User: A phenylalanine sits in a loop of my target, beside a helix and strands bearing leucines. The target is a DUF2922 domain-containing protein from Pediococcus, and the binder is a nanobody. How do they meet?

Target: MKQLDMEFVSSLGKVRHIKLKYVNDGLEPAAVKSAMTQLADLKLFVKDDEELYAKPQAAKYIETINTPLFDDEAVKA

Starting nanobody: QLQLVESGGGLVQAGGSMRLSCAASRNIADMPAGWHRQAPGKQRELVAKIDDKGTYYADSVKGRFTISRDNTKNTVYLQMNSLKVEDTAVYYCAAFDFHPLRGYWGQGTQVTVSS

Predicted complex (target, then binder):
């Protein structure tokens, strides 16, 4: 299972994340950076005078791999 | 693709009211949406936003402006009351779609408040 983790620096210098589940894992880096820049430019996420997602900093896919050690009742596919 | 088209702008006297509409070409109920404005020689500023968690207003418009939306018409509204000359600006509708990741701006509508 992969999720896209988009990291921003807020207008107050704090690290903020947007994580999206069930995303296409084929997005090109330039497309992700462009989308993050568009989000930052829209300034739609302001709380207490802080622009939460002011500057794109990083993005990554996070993949969780489950390695079963024990399962008393396996589910038939 | 999503298109955002603003309407309702024009000339209004100070103290008056005006309602802006932002018509979307498709359903935007799951998208954060908002209004920005840019006065001549000024930076563009967020005026109001609406999402599934509520609304936000800039301090300069609190109590005078109200954002709302009608998801059956794919339209976001900005009701502007007690207008001031300082509210004169081009008003832009904006929305961000997380699936796929993309931001959208309208072309803007001019609001001019005369004294």
């Amino acid at each position: 299972m992969k999720q896209l983790d988009m990291e921003f620096v807020s207008s107050l210098g704090k690290v903020r994340h947007i994580k999206l589940k069930y995303v296409n894992d084929g997005l090109e880096p330039a497309a992700v950076k462009s989308a993050m820049t568009q989000l930052a430019d829209l300034k739609l996420f302001v709380k207490d005078d802080e622009e939460l997602y002011a500057k794109p900093q990083a993005a990554k896919y996070i993949e969780t791999i489950n390695t079963p050690l024990f399962d008393d009742e396996a589910v038939k596919a | 693709q999503l298109q955002l088209v603003e309407s309702g702008g024009g000339l209004v006297q100070a103290g008056g009211s005006m309602r802006l509409s932002c018509a979307a070409s498709r359903n935007i109920a799951d998208m954060p949406a908002g209004w920005h404005r840019q006065a001549p020689g000024k930076q563009r500023e967020l005026v109001a936003k609406i999402d599934d968690k509520g609304t936000y207003y800039a301090d300069s418009v609190k109590g005078r402006f109200t954002i709302s939306r009608d998801n059956t018409k794919n339209t976001v509204y900005l009701q502007m009351n007690s207008l001031k000359v300082e509210d004169t600006a081009v008003y832009y509708c904006a929305a961000f779609d997380f699936h796929p990741l993309r931001g959208y701006w309208g072309q803007g509508t001019q609001v001019t408040v005369s004294s």

Reply: All structures and binding outcomes here are computed predictions, with no experimental measurement behind them. Numbering is sequential along each chain, without an antibody scheme.

That phenylalanine is target F45, met by binder P32 in CDR1 and F98 in CDR3. Also in CDR3, F96, L101 and G103 lie along the target helix that carries A35, Q38, L39 and L42. The binder's framework and CDR2 cover target L42, L44 and V46.

User: What does Y56M do in the binder's CDR2?

Reply: Predicted binding is essentially unchanged. Methionine rests against target V46 as tyrosine does, suggesting that this contact needs no aromatic ring. The starting sequence remains the working design.

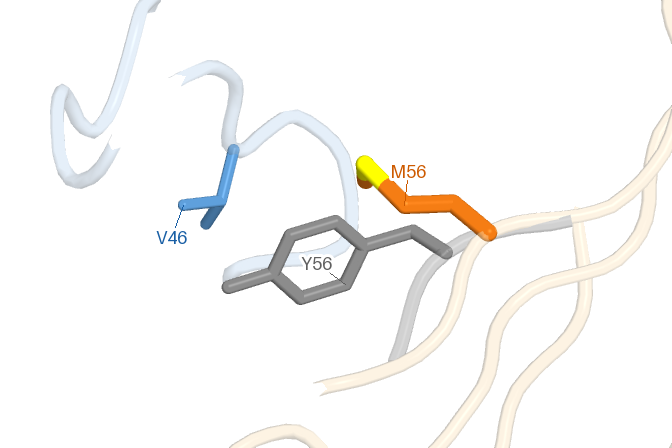
Y56M beside target V46, with the old side chain gray, the new one orange and target residues blue. In every panel, a dashed line is a polar contact in that particular model; the text goes by what most predictions agree on, which may be fewer bonds.

User: And F96Y in CDR3?

Reply: This mutation is predicted to boost binding, and it enters the working design. The ring still lies against target Q38, L39 and L42, and now there is a hydrogen bond to the backbone of target A35. The added hydroxyl probably anchors the ring without sacrificing its hydrophobic contacts.

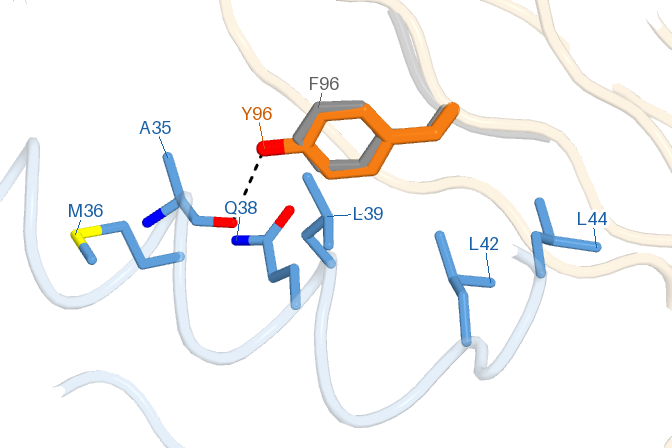
F96Y among target A35, M36, Q38, L39, L42 and L44.

User: What about P100Y, further along that loop?

Reply: It gives a better predicted binder and is carried forward. Neither residue holds a steady contact with the target. Elsewhere, binder L46 gains target L44, while binder L101 loses target L20. Replacing proline may let the loop settle differently, but the contacts offer no clear explanation.

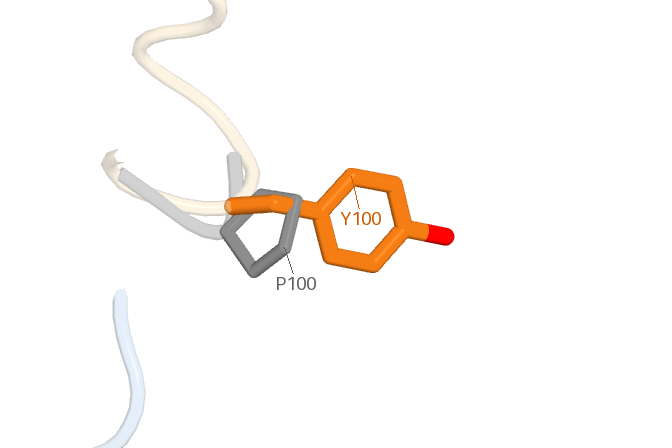
P100Y, with no target residue near enough to draw.

User: Suppose the next step is Y56D.

Reply: Predicted binding stays about level, so Y56 is retained. The short, charged aspartate only grazes target V46 and K47, and binder H36 loses target L44. Tyrosine's closer contact with V46 seems to contribute little.

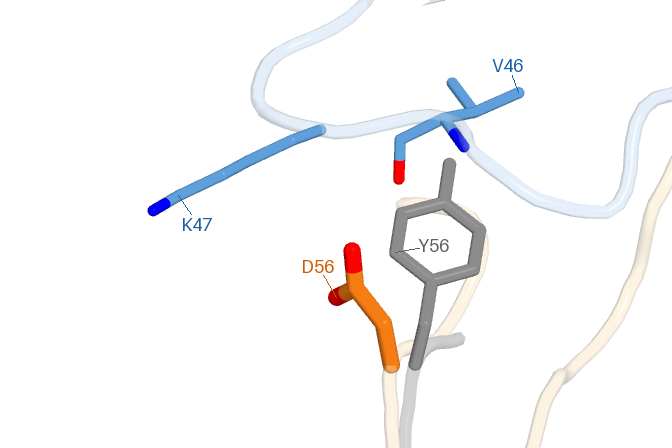
Y56D near target V46 and K47.

User: How do Y96F and F98L fare together?

Reply: They make a far poorer predicted binder. Position 96 loses its hydrogen bond to target A35. Where F98 nestles among target I18, L20, L39 and F45, leucine merely brushes L20 and L39. Losing the anchor and underfilling this hydrophobic patch may both contribute.

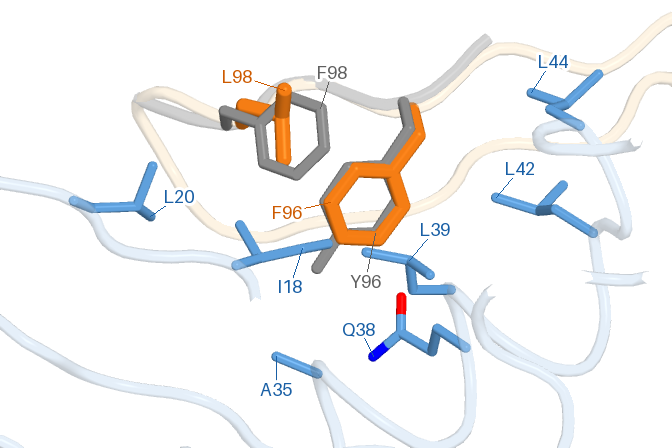
Y96F and F98L with target I18, L20, A35, Q38, L39 and L42.

User: What happens with G34Q in CDR1?

Reply: It is predicted to diminish binding sharply. Glycine lies just within reach of target L44, and with glutamine the nanobody cannot be placed reliably. There may be no room for a long side chain here.

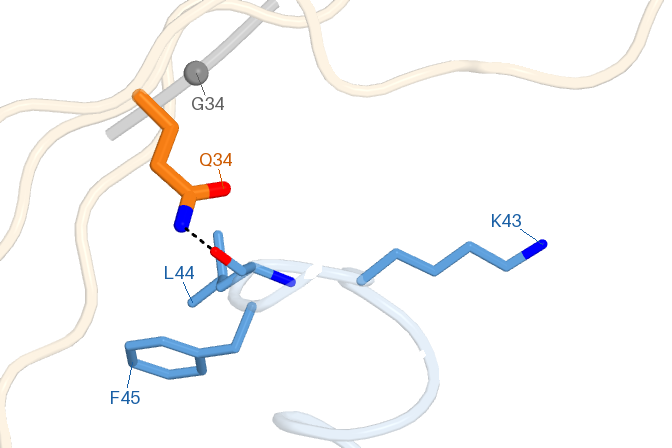
G34Q beside target K43, L44 and F45.

User: And L101I in CDR3?

Reply: The result is a poorer predicted binder. Isoleucine keeps leucine's contact with target A35 and adds V23 and L27, but binder H36 loses target L44 and binder L46 loses target V46. Branching nearer the backbone may shift the nanobody at the framework's expense.

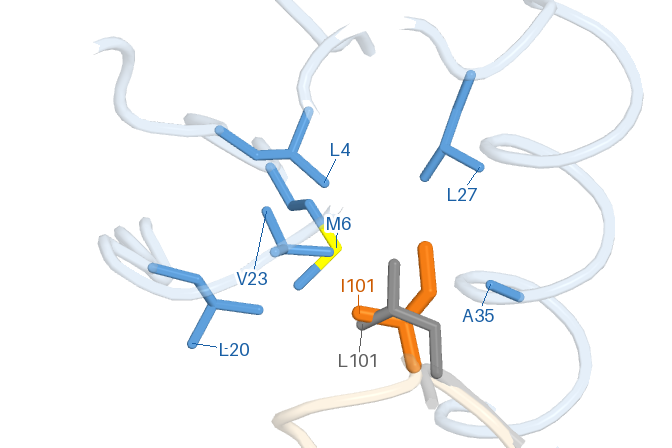
L101I among target L4, M6, L20, V23, L27 and A35.

User: What does Y104L do at the end of CDR3?

Reply: It has little effect on predicted binding and is not adopted. Both side chains only skim target L42, which suggests a peripheral position. Binder L46 loses target L44 at no evident cost.

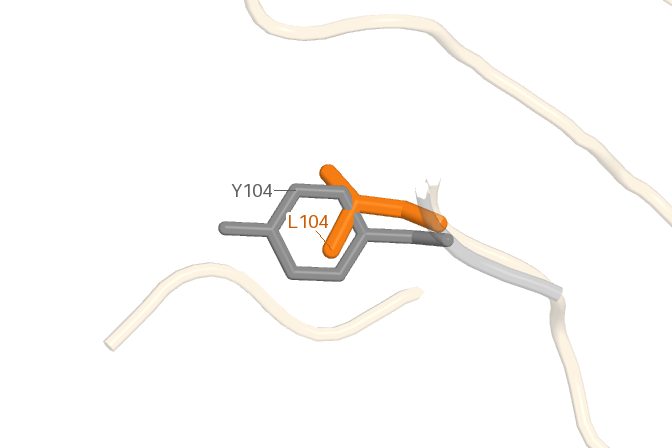
Y104L, with no target residue within drawing range.

User: How about Y56R?

Reply: The variant is neither a better nor a poorer predicted binder, and the working design stands. Arginine meets target V46 more faintly than tyrosine, and binder H36 loses target L44. Position 56 appears to tolerate either charge.

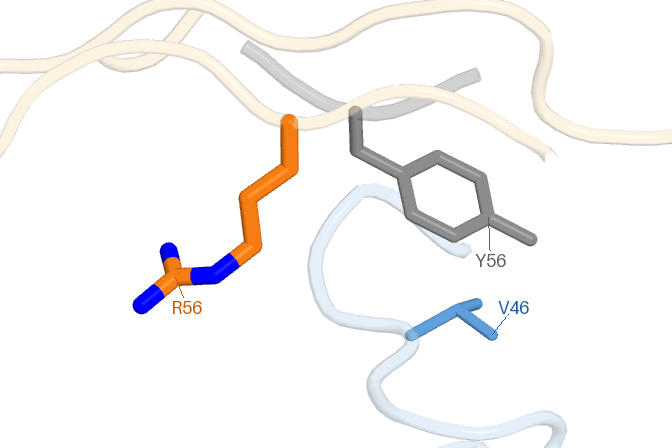
Y56R next to target V46.

User: What if Y96F is paired with F98Y?

Reply: The pair is predicted to diminish binding greatly. Position 96 loses its hydrogen bond to target A35 and its contact with Q38. Tyrosine at 98 keeps target I18 and L20 but gives up L39 and F45. A hydroxyl may suit that oily patch badly, though this step does not isolate its effect.

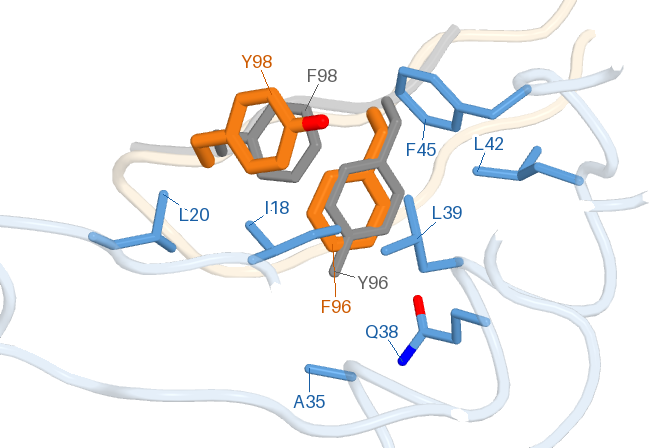
Y96F and F98Y with target I18, L20, A35, Q38, L39, L42 and F45.

User: And Y96M alone?

Reply: That is a poorer predicted binder. Methionine keeps target L39 and L42 and reaches F45, but forfeits Q38 and the hydrogen bond to A35. Like phenylalanine, it lacks the hydroxyl that seems to give tyrosine its advantage.

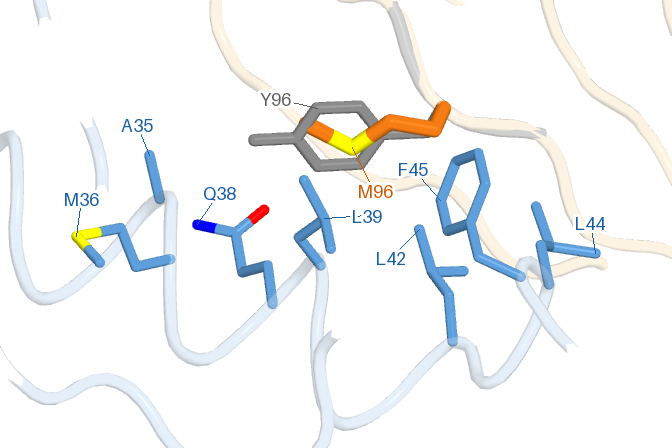
Y96M among target A35, Q38, L39, L42 and F45.

User: What does F98L do by itself?

Reply: It is predicted to diminish binding. Leucine holds on to target F45 but lets go of I18, L20 and L39, and binder H36 and L46 both lose target L44. A new hydrogen bond from binder Y56 to target D49 does not compensate. Leucine is probably too small to span the patch.

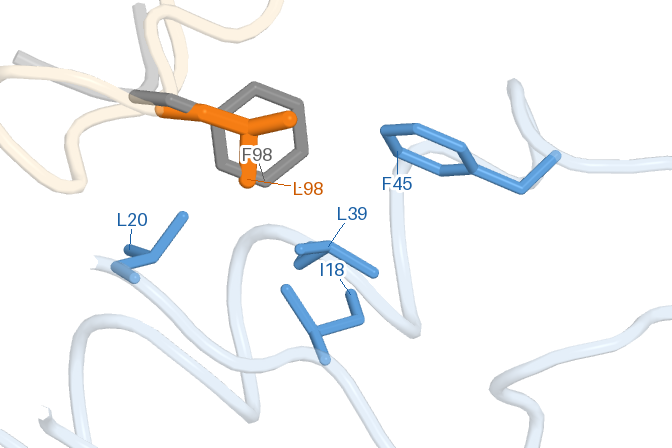
F98L facing target I18, L20, L39 and F45.

User: And F98M?

Reply: Methionine also makes a poorer predicted binder. It retains target I18, L39 and F45, while target L20 passes to binder L101, and binder H36 and L46 again lose target L44. Hydrophobicity alone seems insufficient, and phenylalanine's broad, flat shape probably matters too.

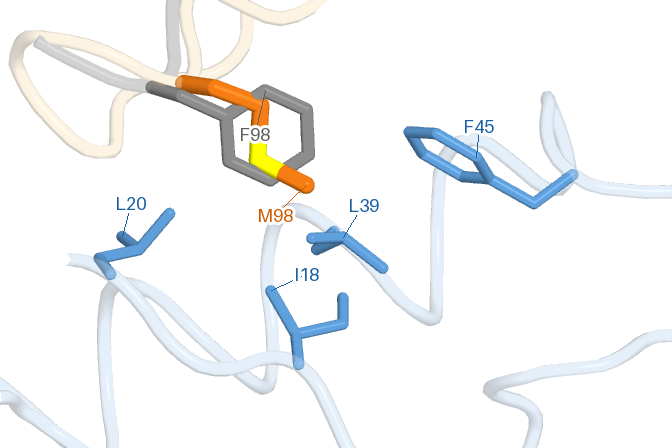
F98M facing target I18, L20, L39 and F45.

User: What comes of Y96F with G103R?

Reply: A much poorer predicted binder results, with no dependable bound arrangement. In the working design, Y96 hydrogen-bonds to target A35, and the backbone of G103 to target Q38. Arginine might obstruct that close approach to the helix, but its effect is mixed with the loss of the hydroxyl.

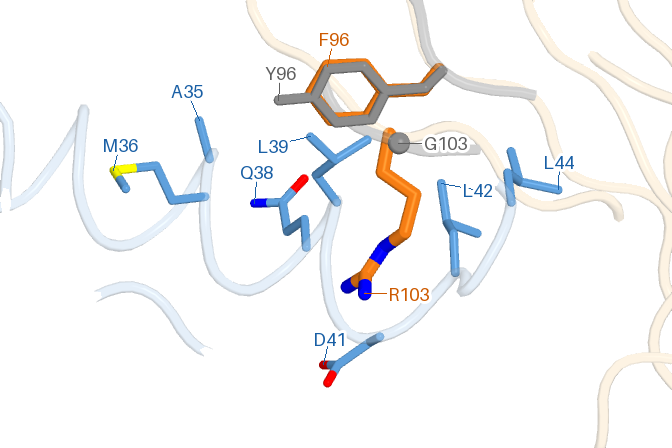
Y96F and G103R near target A35, Q38, L39, D41 and L42.

User: How about Y96R with H99I?

Reply: Together they are predicted to diminish binding severely, leaving the nanobody's placement uncertain. Binder H99 has no stable target contact to lose, whereas Y96 lies against target L39 and L42. A charge among those leucines is a plausible problem, although neither mutation is tested alone.

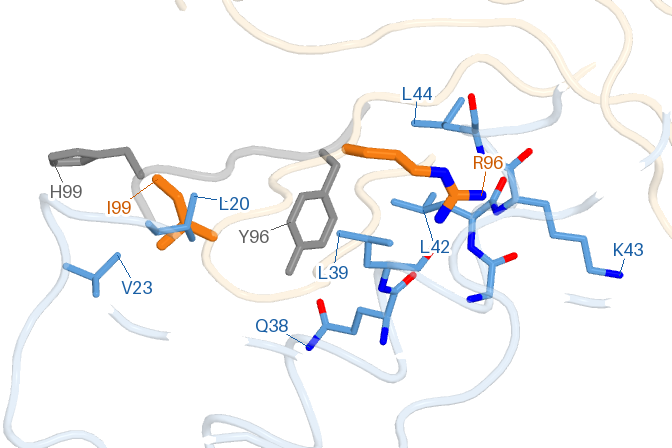
Y96R and H99I laid onto the earlier design's pose, near target L20, V23, Q38, L39, D41 and L42.

User: What does K49W do in CDR2?

Reply: It yields a poorer predicted binder. Lysine lies against target L44, and tryptophan keeps that contact, hydrogen-bonds to the same residue's backbone and reaches target F45. These added contacts do not explain the decline.

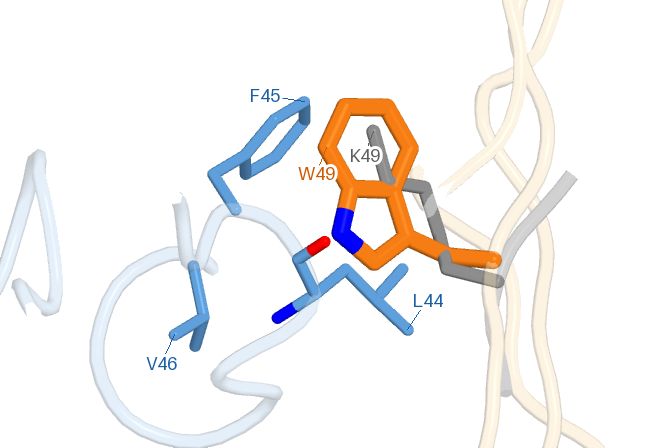
K49W beside target L44, F45 and V46.

User: And P32A in CDR1 with A95M in CDR3?

Reply: This step is predicted to boost binding, and both mutations join the working design. Alanine at 32 meets target F45 as proline does, while position 95 stays at the fringe of target L42 and L44. The contacts reveal neither why the pair helps nor which mutation is responsible.

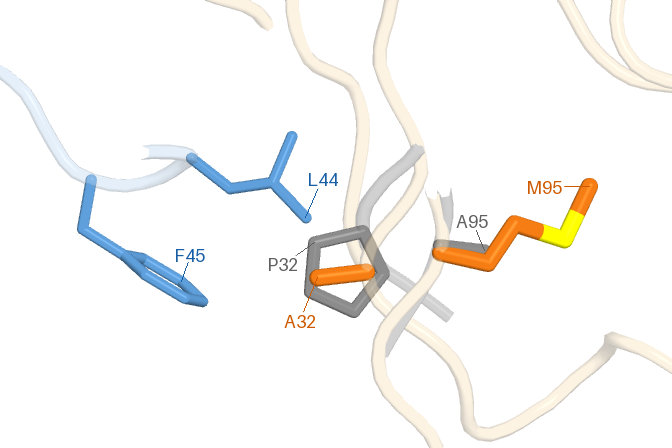
P32A and A95M near target L44 and F45.

User: What about their neighbours, A33V and A94M?

Reply: They produce a far poorer predicted binder, for which no trustworthy complex emerges. Both alanines lightly touch target L44, and A94 also grazes target L42. Larger side chains might crowd the interface or disturb the nanobody's own fold, and either mutation could be the cause.

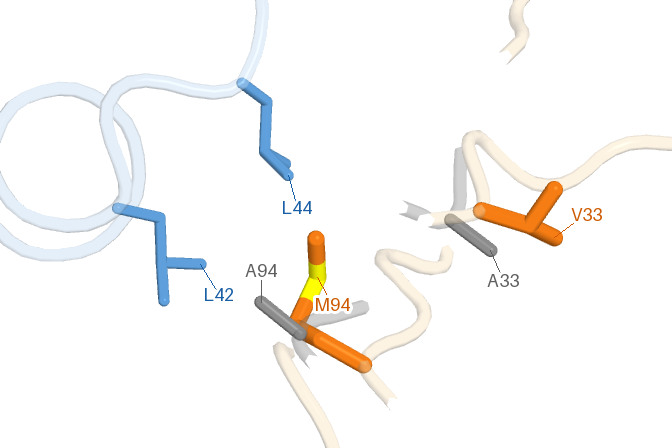
A33V and A94M near target L42 and L44.

User: How does A32G with L101R fare?

Reply: The combination is predicted to diminish binding steeply, and the binding mode becomes unclear. Beforehand, binder A32 meets target F45, and binder L101 meets target V23 and A35. Glycine removes a methyl group and arginine brings charge to a nonpolar surface, so both could plausibly hurt.

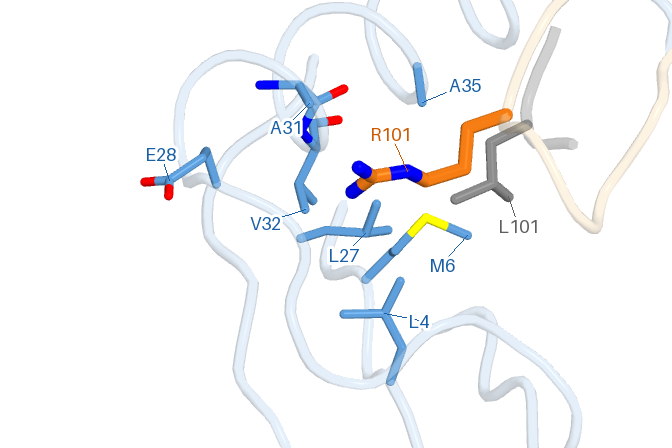
L101R laid onto the earlier design's pose, near target L4, M6, L27, E28, A31, V32 and A35.

User: Which design comes out best overall?

Reply: It is the working design carrying P32A, A95M, F96Y and P100Y. It is a far better predicted binder than the start, with moderate confidence in its modelled interface.

Final nanobody: QLQLVESGGGLVQAGGSMRLSCAASRNIADMAAGWHRQAPGKQRELVAKIDDKGTYYADSVKGRFTISRDNTKNTVYLQMNSLKVEDTAVYYCAMYDFHYLRGYWGQGTQVTVSS

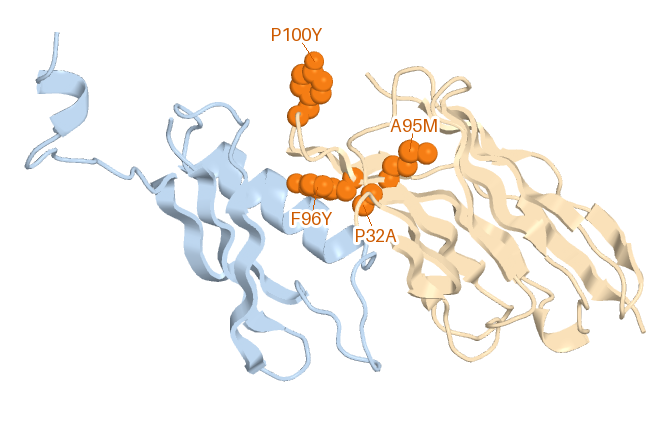
The whole final complex, with the target pale blue, the binder pale orange and the side chains that differ from the start as orange spheres.

User: So what does this target want from a binder?

Reply: The predictions favor well-fitted hydrophobic side chains supported by hydrogen bonds involving the backbone. At the centre are a tyrosine at binder 96, lying along the target helix and bonding to A35, and a phenylalanine at binder 98, spanning target I18, L20, L39 and F45. Leucine is preferred to isoleucine at binder 101, and binder G103 bonds to target Q38. Binder H36, L46, K49 and W105 cover the target stretch from L42 to V46.

Binder Y100 and the pairing of A32 with M95 are also favored, for reasons the contacts leave open, while positions 56 and 104 tolerate the replacements tried. The predictions argue against replacing Y96 or F98, and against glutamine at binder 34 or tryptophan at 49. On the weaker evidence of paired mutations, they also discourage arginine at binder 96, 101 or 103, and enlarging 33 and 94 together.